User: A glutamate sits among the largely hydrophobic side chains of a helix in the target, a YraN family protein from Acetobacter. How does a nanobody engage that surface?

The target sequence is: MQRTSHLASRSERGRIAWQSGVNAESVAEQALLSHGWTILLRRARTPAGEIDLVALKDGRLSFIEVKKRQTHTLAVQSISERQRIRIMNGAELLLASHPQWDYDSVAFDVIVVDASNTARRIRDVFWQS

The starting nanobody is: QVQLVESGGGLVQAGGSLRLSCAASRRLSSLPVSAWFRQAPGKEREFVAKISNITGSTTYGDSVKGRFTISRDKGKNTVYLQMDSLKPEDTAVYYCAAAKRPNYGESESDYDYWGQGTQVTVSS

In silico complex, binder last:
């Protein structure tokens, strides 16, 4: 694949990869933090399954699935109906158990980490037809 | 502040149908649960139905199960109550309610926002 010039800064990408044991979830988390998101939960377990990240910015509470794929386009195409149901059910349970979260809206996003460890957020994946 | 506005109430013959609408001033993604309650004169407010605006899961009160259907328009801020096979006992003021967080409750204290109500009258 071509060199990806839209990667996180070279120093950021290098630092993330260097921190050994770094996986796609850690890359996604650092990308969110660098763009002003607050991480509320990581690998949140629920009876309906695990949610990779829960993050908040400007009143938008996002339930996030992290995918590692060769390209960002392929990751969007790989979201199954079973996975959508799991994430939506898990989000409902987490919202019920965290009354302290102060938000204006709920979103469902995918963060794709490509082969170069560059993260891209795909917004509102469950509301598209 | 969230405003909820009911419409669609009226007079209908027993056995008839009516559809209520509840327009919210905010997107339903900010209101994870919507519900309908009703109150007949001299009685306490009674749970009718609720819907998760996240999952679409529904719950009904025993007295309306099988006759009423709650639904929502995806991507819109409107919740509906389709009422079929209406009985005189269904005569009441119907209230739309919503909560900022999901809940399992069927009590009016579980809901944060309320509409003004719409009258439904079912004649014999």
């Amino acid at each position: 694949m071509q060199r990806t010039s839209h990667l996180a800064s070279r120093s950021e990408r290098g630092r993330i990869a260097w921190q050994s044991g770094v996986n796609a979830e850690s890359v996604a988390e650092q990308a969110l933090l660098s763009h002003g998101w607050t991480i509320l939960l990581r690998r949140a377990r629920t009876p309906a399954g695990e949610i990779d990240l829960v993050a908040l910015k400007d009143g938008r509470l996002s339930f996030i699935e992290v995918k590692k794929r060769q390209t960002h386009t392929l990751a969007v195409q790989s979201i199954s109906e079973r996975q959508r149901i799991r994430i939506m059910n898990g989000a409902e349970l987490l919202l019920a158990s965290h009354p302290q979260w102060d938000y204006d809206s709920v979103a469902f996003d995918v963060i794709v980490v490509d082969a170069s460890n560059t993260a891209r957020r795909i917004r509102d994946v469950f509301w598209q037809s | 502040q969230v405003q909820l506005v009911e419409s669609g109430g009226g007079l209908v013959q027993a056995g008839g149908s009516l559809r209520l609408s509840c327009a919210a001033s905010r997107r339903l993604s900010s209101l994870p649960v919507s519900a309908w309650f009703r109150q007949a004169p001299g009685k306490e407010r009674e749970f009718v139905a609720k819907i998760s605006n996240i999952t679409g899961s529904t719950t009904y009160g025993d007295s309306v199960k099988g006759r009423f259907t709650i639904s929502r328009d995806k991507g819109k801020n409107t919740v509906y109550l389709q009422m079929d096979s209406l009985k005189p006992e269904d005569t009441a003021v119907y209230y739309c309610a919503a909560a900022k967080r999901p809940n399992y409750g069927e009590s009016e204290s579980d809901y944060d926002y309320w509409g003004q109500g719409t009258q439904v009258t079912v004649s014999s």

Expert: Structures and binding changes here are all computed, with none measured in a laboratory. Numbering runs sequentially along each chain, not by an antibody scheme.

That glutamate is the target's Glu92, which the binder's CDR2 and CDR3 loops both reach. CDR3 also meets the target loop around Tyr103, while CDR1 pairs backbones with the target strand at Val106. The baseline is the best design so far, initially the starting one.

User: Is the Y111F variant a stronger or weaker binder than the baseline?

Expert: Neither, it is predicted to be about on par. This CDR3 position makes no lasting target contact with or without its hydroxyl. The baseline stays.

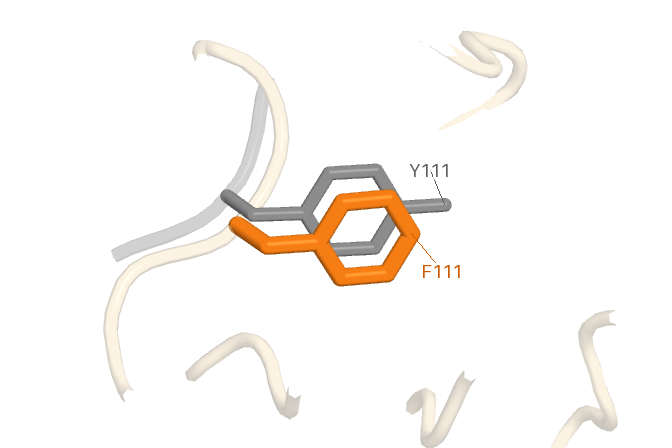
Y111F, with no target residue near enough to draw; close-ups show old side chains in gray, new ones in orange and target residues in blue. In every panel, a dashed line is a polar contact in that particular model; the text follows the consensus of the predictions, so the two can differ.

User: Claim: the variant with K100R, R101F and P102G binds about as well as the baseline. True or false?

Expert: False; predicted binding is far worse, with no reliable docking. In the baseline's CDR3, Lys100 hydrogen-bonds to the target's Tyr103, Arg101 to the backbone of its Pro99, and Pro102 rests on its Glu92 and Leu95. Glycine may loosen the loop, but the edits cannot be judged separately. All are dropped.

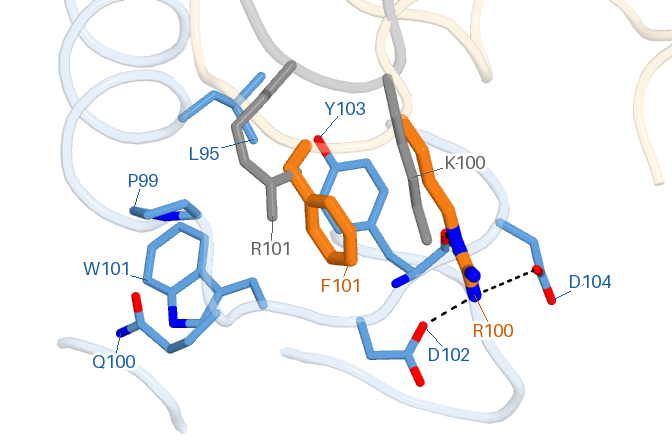
R101F and K100R beside target Leu95 and the Pro99 to Asp104 loop.

User: Should K100L be considered a downgrade?

Expert: No, a predicted upgrade, and it enters the baseline. Leucine gives up lysine's side-chain hydrogen bond but keeps the backbone one to the target's Tyr103, and lies against Tyr103 and Asp104. Nonpolar packing may suit this spot. Elsewhere in the binder, Ser30 replaces Ser29 in pairing with target Val106, Pro32 settles against that valine, and Thr55 gains a hydrogen bond to target Glu92.

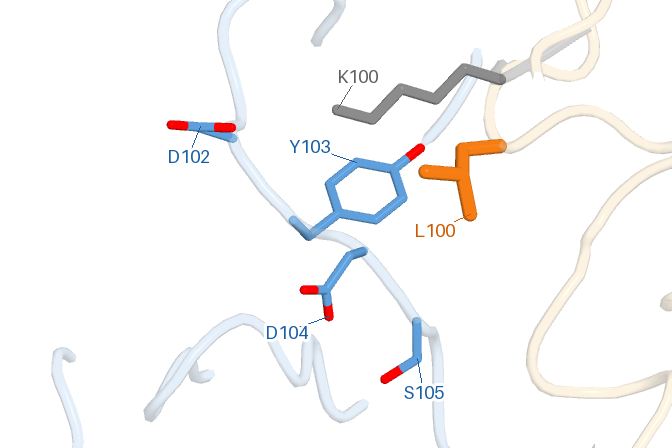
K100L beside target Asp102, Tyr103, Asp104 and Ser105.

User: Would the variant with L28P, S29A and P102L be preferred for engaging the target?

Expert: No, the baseline is predicted to bind far better, and stays. In its CDR1, Leu28 has no stable contact and Ser29 touches the target's Trp127; in CDR3, Pro102 meets target Glu92, Leu95 and Ala96. The variant's placement is too uncertain to show which edit does the harm.

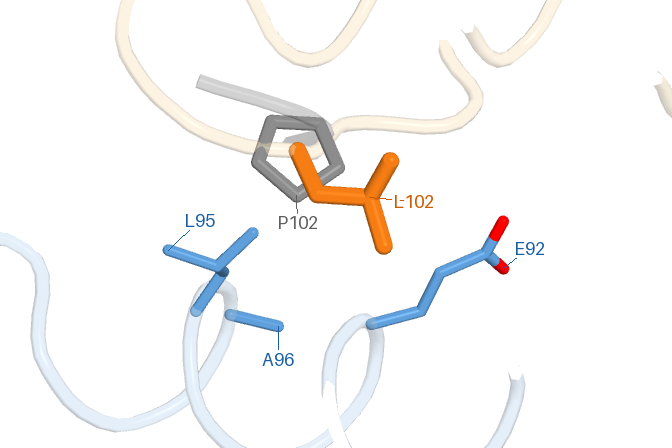
P102L beside target Glu92, Leu95 and Ala96.

User: How does S30Y alter recognition of the target?

Expert: Predicted recognition worsens, so serine stays. Tyrosine keeps this CDR1 position's contact with the target's Ser105 and backbone pairing with Val106, and adds packing and a hydrogen bond to its Asp124. The contacts do not explain the decline.

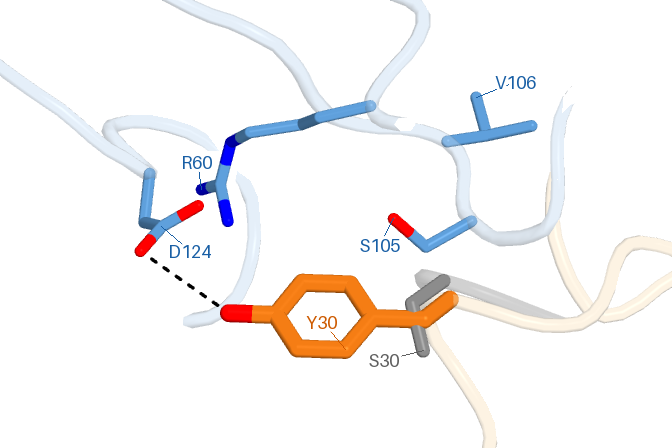
S30Y beside target Arg60, Ser105, Val106 and Asp124.

User: Is the P32L variant stronger or weaker?

Expert: Much weaker in the prediction, so the baseline holds. Leucine touches the target's Val106 as proline does, but hydrogen bonds vanish from binder Arg26 to target Asp104, Ser30 to Val106, and Leu100 to Tyr103. Replacing the rigid proline may shift CDR1 and its neighbours.

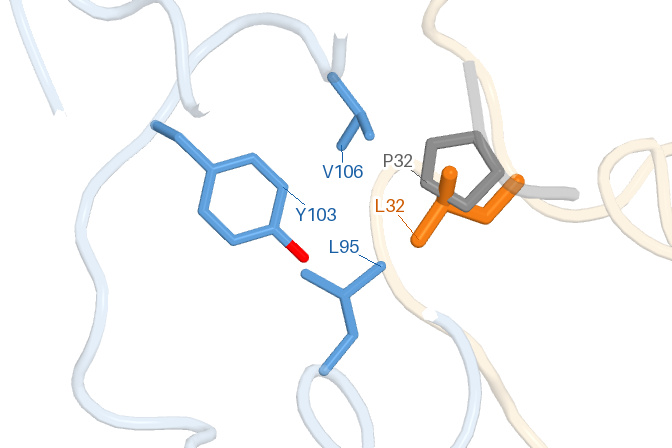
P32L beside target Leu95, Tyr103 and Val106.

User: Claim: the P102V variant and the baseline bind about equally. True or false?

Expert: False; the variant is predicted to bind better and becomes the baseline. Valine keeps proline's contacts with the target's Leu95 and Ala96, though both it and the binder's Ile54 lose touch with Glu92. A compact branched side chain plausibly fits this nonpolar patch better.

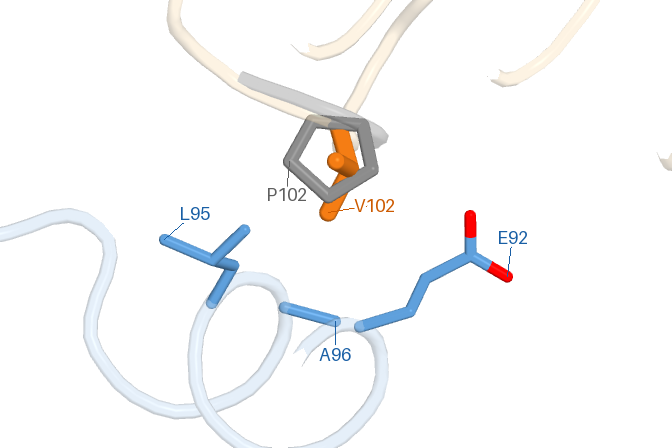
P102V beside target Glu92, Leu95 and Ala96.

User: Is combining L28F, P32L and Y111F a downgrade?

Expert: No, a predicted upgrade, and all are carried forward. Phe28 reaches the target's Trp127, which leucine does not steadily touch. Leu32 stays on target Val106, and Phe111 remains out of contact.

The hydrogen bonds lost with P32L alone disappear again, but now binder Ser29 pairs with Val106, Ser30 bonds to the backbone of target Asp104, and Ile54 regains Glu92. CDR1 seems to find another seating. No single edit can be credited, and P32L evidently depends on context.

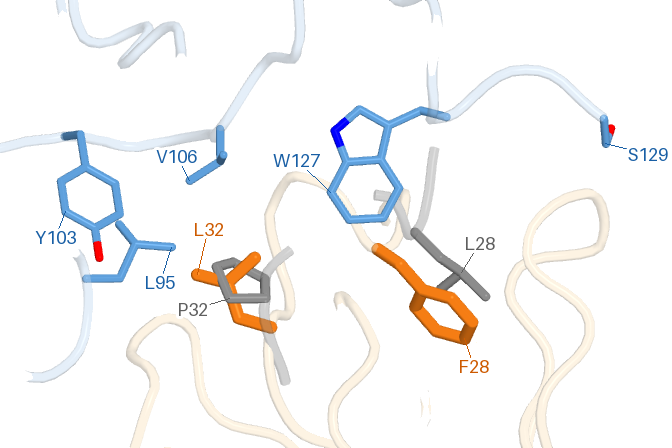
P32L and L28F beside target Leu95, Tyr103, Val106, Trp127 and Ser129.

User: Would the variant with F28L, L100K and D110S be preferred?

Expert: No; neither is predicted to bind better, so the baseline stays. Position 28 leaves the target's Trp127, position 100 leaves its Asp104, and position 110 in CDR3 has no steady contact either way. Binder Arg101 loses its bond to target Trp101, while Leu32 gains contact with target Tyr103. Phe28 and Leu100 thus appear dispensable here, unless other changes compensate.

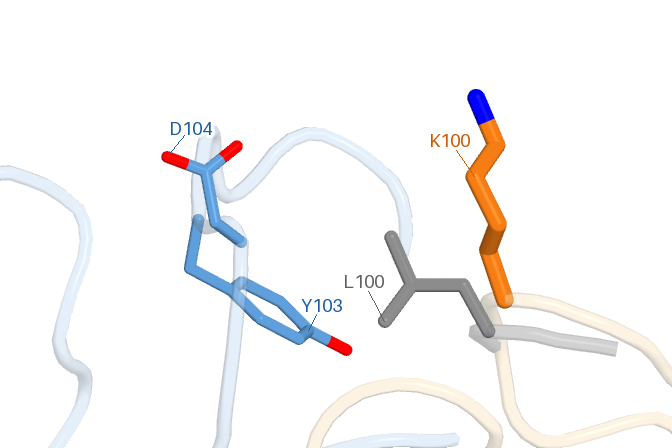
L100K beside target Tyr103 and Asp104.

User: How does T55L alter recognition?

Expert: Predicted recognition worsens sharply, leaving no credible pose, and threonine stays. In CDR2, Thr55 lies against the target's Met88, Asn89 and Glu92 and hydrogen-bonds to the glutamate. Leucine lacks the hydroxyl and branches farther from the backbone; either could matter.

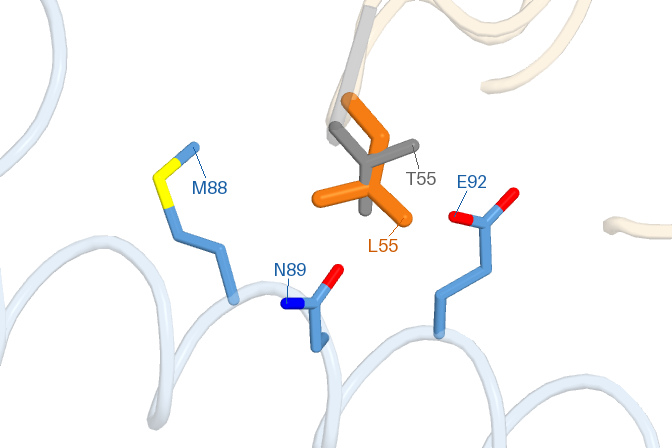
T55L beside target Met88, Asn89 and Glu92.

User: Is the S52N variant stronger or weaker?

Expert: Far weaker by prediction, without a dependable binding mode, so it is discarded. Ser52 in CDR2 hydrogen-bonds to the target's Glu92. Asparagine can also donate a hydrogen bond, but may be too long for this spacing.

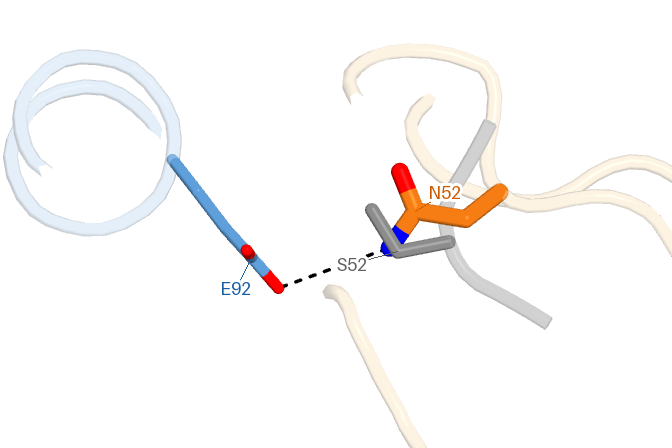
S52N beside target Glu92.

User: Claim: R101V leaves binding about equal. True or false?

Expert: False; modelled binding is far worse and the placement uncertain, so arginine stays. The binder's Arg101 lies along target Tyr103 and hydrogen-bonds to the backbones of Trp101 and Tyr103. Valine has neither the reach nor the donor groups, which probably explains the loss.

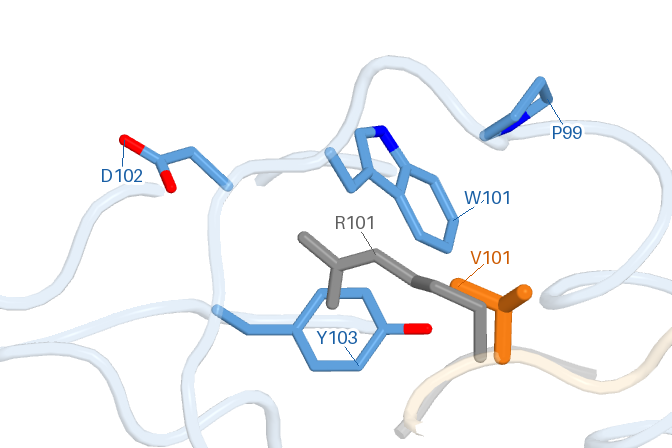
R101V, overlaid on the baseline pose, beside target Pro99, Trp101, Asp102 and Tyr103.

User: Should L32Y be considered a downgrade?

Expert: Yes, a large predicted one, and it is dropped. Leu32 nestles against the target's Val106, whereas the tyrosine variant finds no convincing pose. The ring may be too bulky beside the strand.

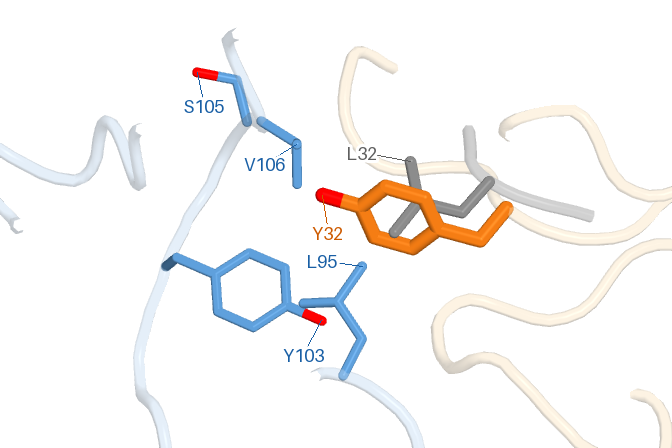
L32Y beside target Leu95, Tyr103, Ser105 and Val106.

User: Would the T55I variant be preferred?

Expert: No; predicted binding is about equal, and the baseline stands. Isoleucine retains the packing on target Met88, Asn89 and Glu92 without threonine's hydrogen bond. Both residues branch at the beta carbon, unlike leucine, suggesting that shape matters more here than the hydroxyl.

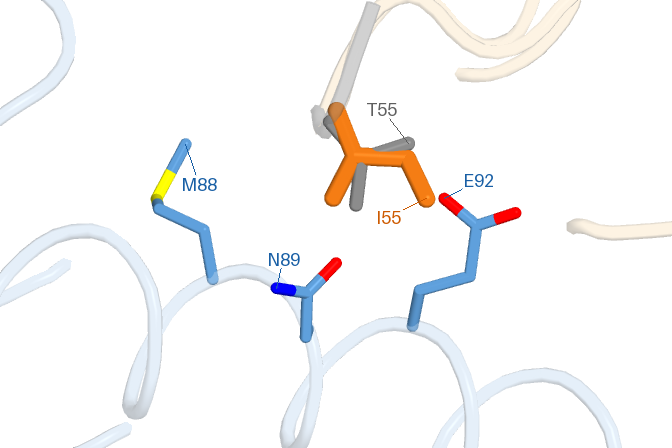
T55I beside target Met88, Asn89 and Glu92.

User: How do L32M, S52H and L100N together alter recognition?

Expert: It is predicted to worsen greatly, with no trustworthy complex, so none is kept. In the baseline, these positions meet target Val106, Glu92 and Asp104, respectively. Given S52N, the larger residue at 52 is a suspect, but this variant does not isolate it.

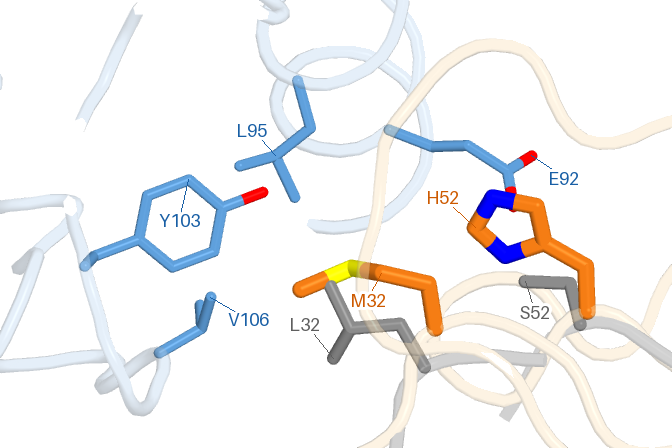
L32M and S52H, overlaid on the baseline pose, beside target Glu92, Leu95, Tyr103 and Val106.

User: Is the R101K variant stronger or weaker?

Expert: Neither, the prediction puts it about level, so arginine remains. Lysine still lies along the target's Tyr103 and bonds to the Trp101 backbone, trading the Tyr103 backbone for that of Pro99. A long, positively charged donor seems sufficient.

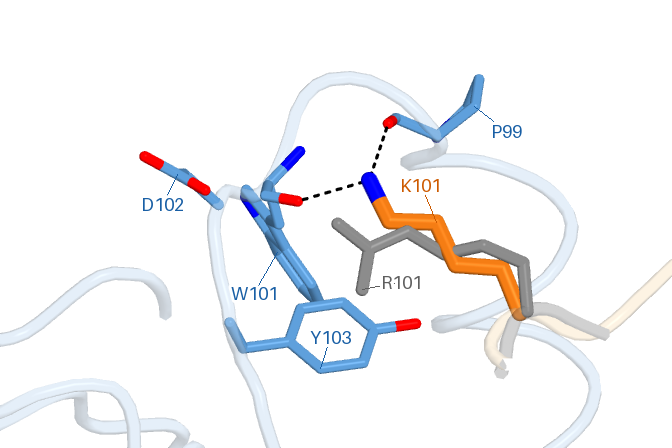
R101K beside target Pro99, Trp101, Asp102 and Tyr103.

User: Claim: the Y104D variant and the baseline bind about equally. True or false?

Expert: True, as predicted, and the baseline is unchanged. The binder's Tyr104 in CDR3 touches target Ala96, while aspartate makes no steady contact. Binder Val102 also loses a contact with target Glu92 that the baseline has by now regained. Both contacts appear peripheral.

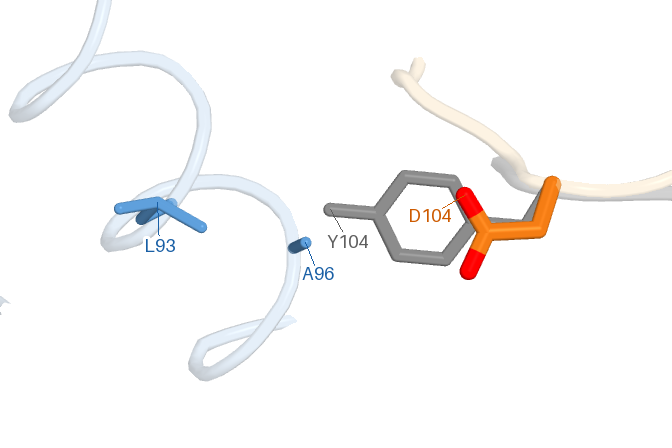
Y104D beside target Leu93 and Ala96.

User: Which design is best overall, and what does this target want?

Expert: The best carries L28F, P32L, K100L, P102V and Y111F. It is predicted to bind far better than the start, with a confidently modelled interface.

Its sequence is: QVQLVESGGGLVQAGGSLRLSCAASRRFSSLLVSAWFRQAPGKEREFVAKISNITGSTTYGDSVKGRFTISRDKGKNTVYLQMDSLKPEDTAVYYCAAALRVNYGESESDFDYWGQGTQVTVSS

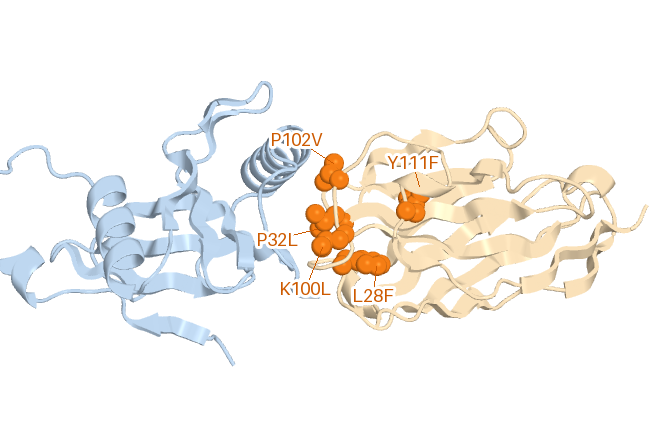
The final complex, with the target pale blue, the binder pale orange and side chains that differ from the start as orange spheres.

Against the target helix, the predictions favor a small serine at binder position 52 for Glu92, threonine or isoleucine at 55 for Met88, Asn89 and Glu92, and valine at 102 for Leu95 and Ala96. At 101 they favor arginine or lysine, reaching the backbone around target Trp101.

Along the strand, they favor CDR1 backbone pairing with target Val106. Leucine at 32 suits only some contexts, while Phe28 and Leu100 add packing that appears optional. Binder positions 104, 110 and 111 look tolerant.

They disfavor tyrosine at 30 or 32, larger residues at 52, leucine at 55, and a short nonpolar side chain at 101.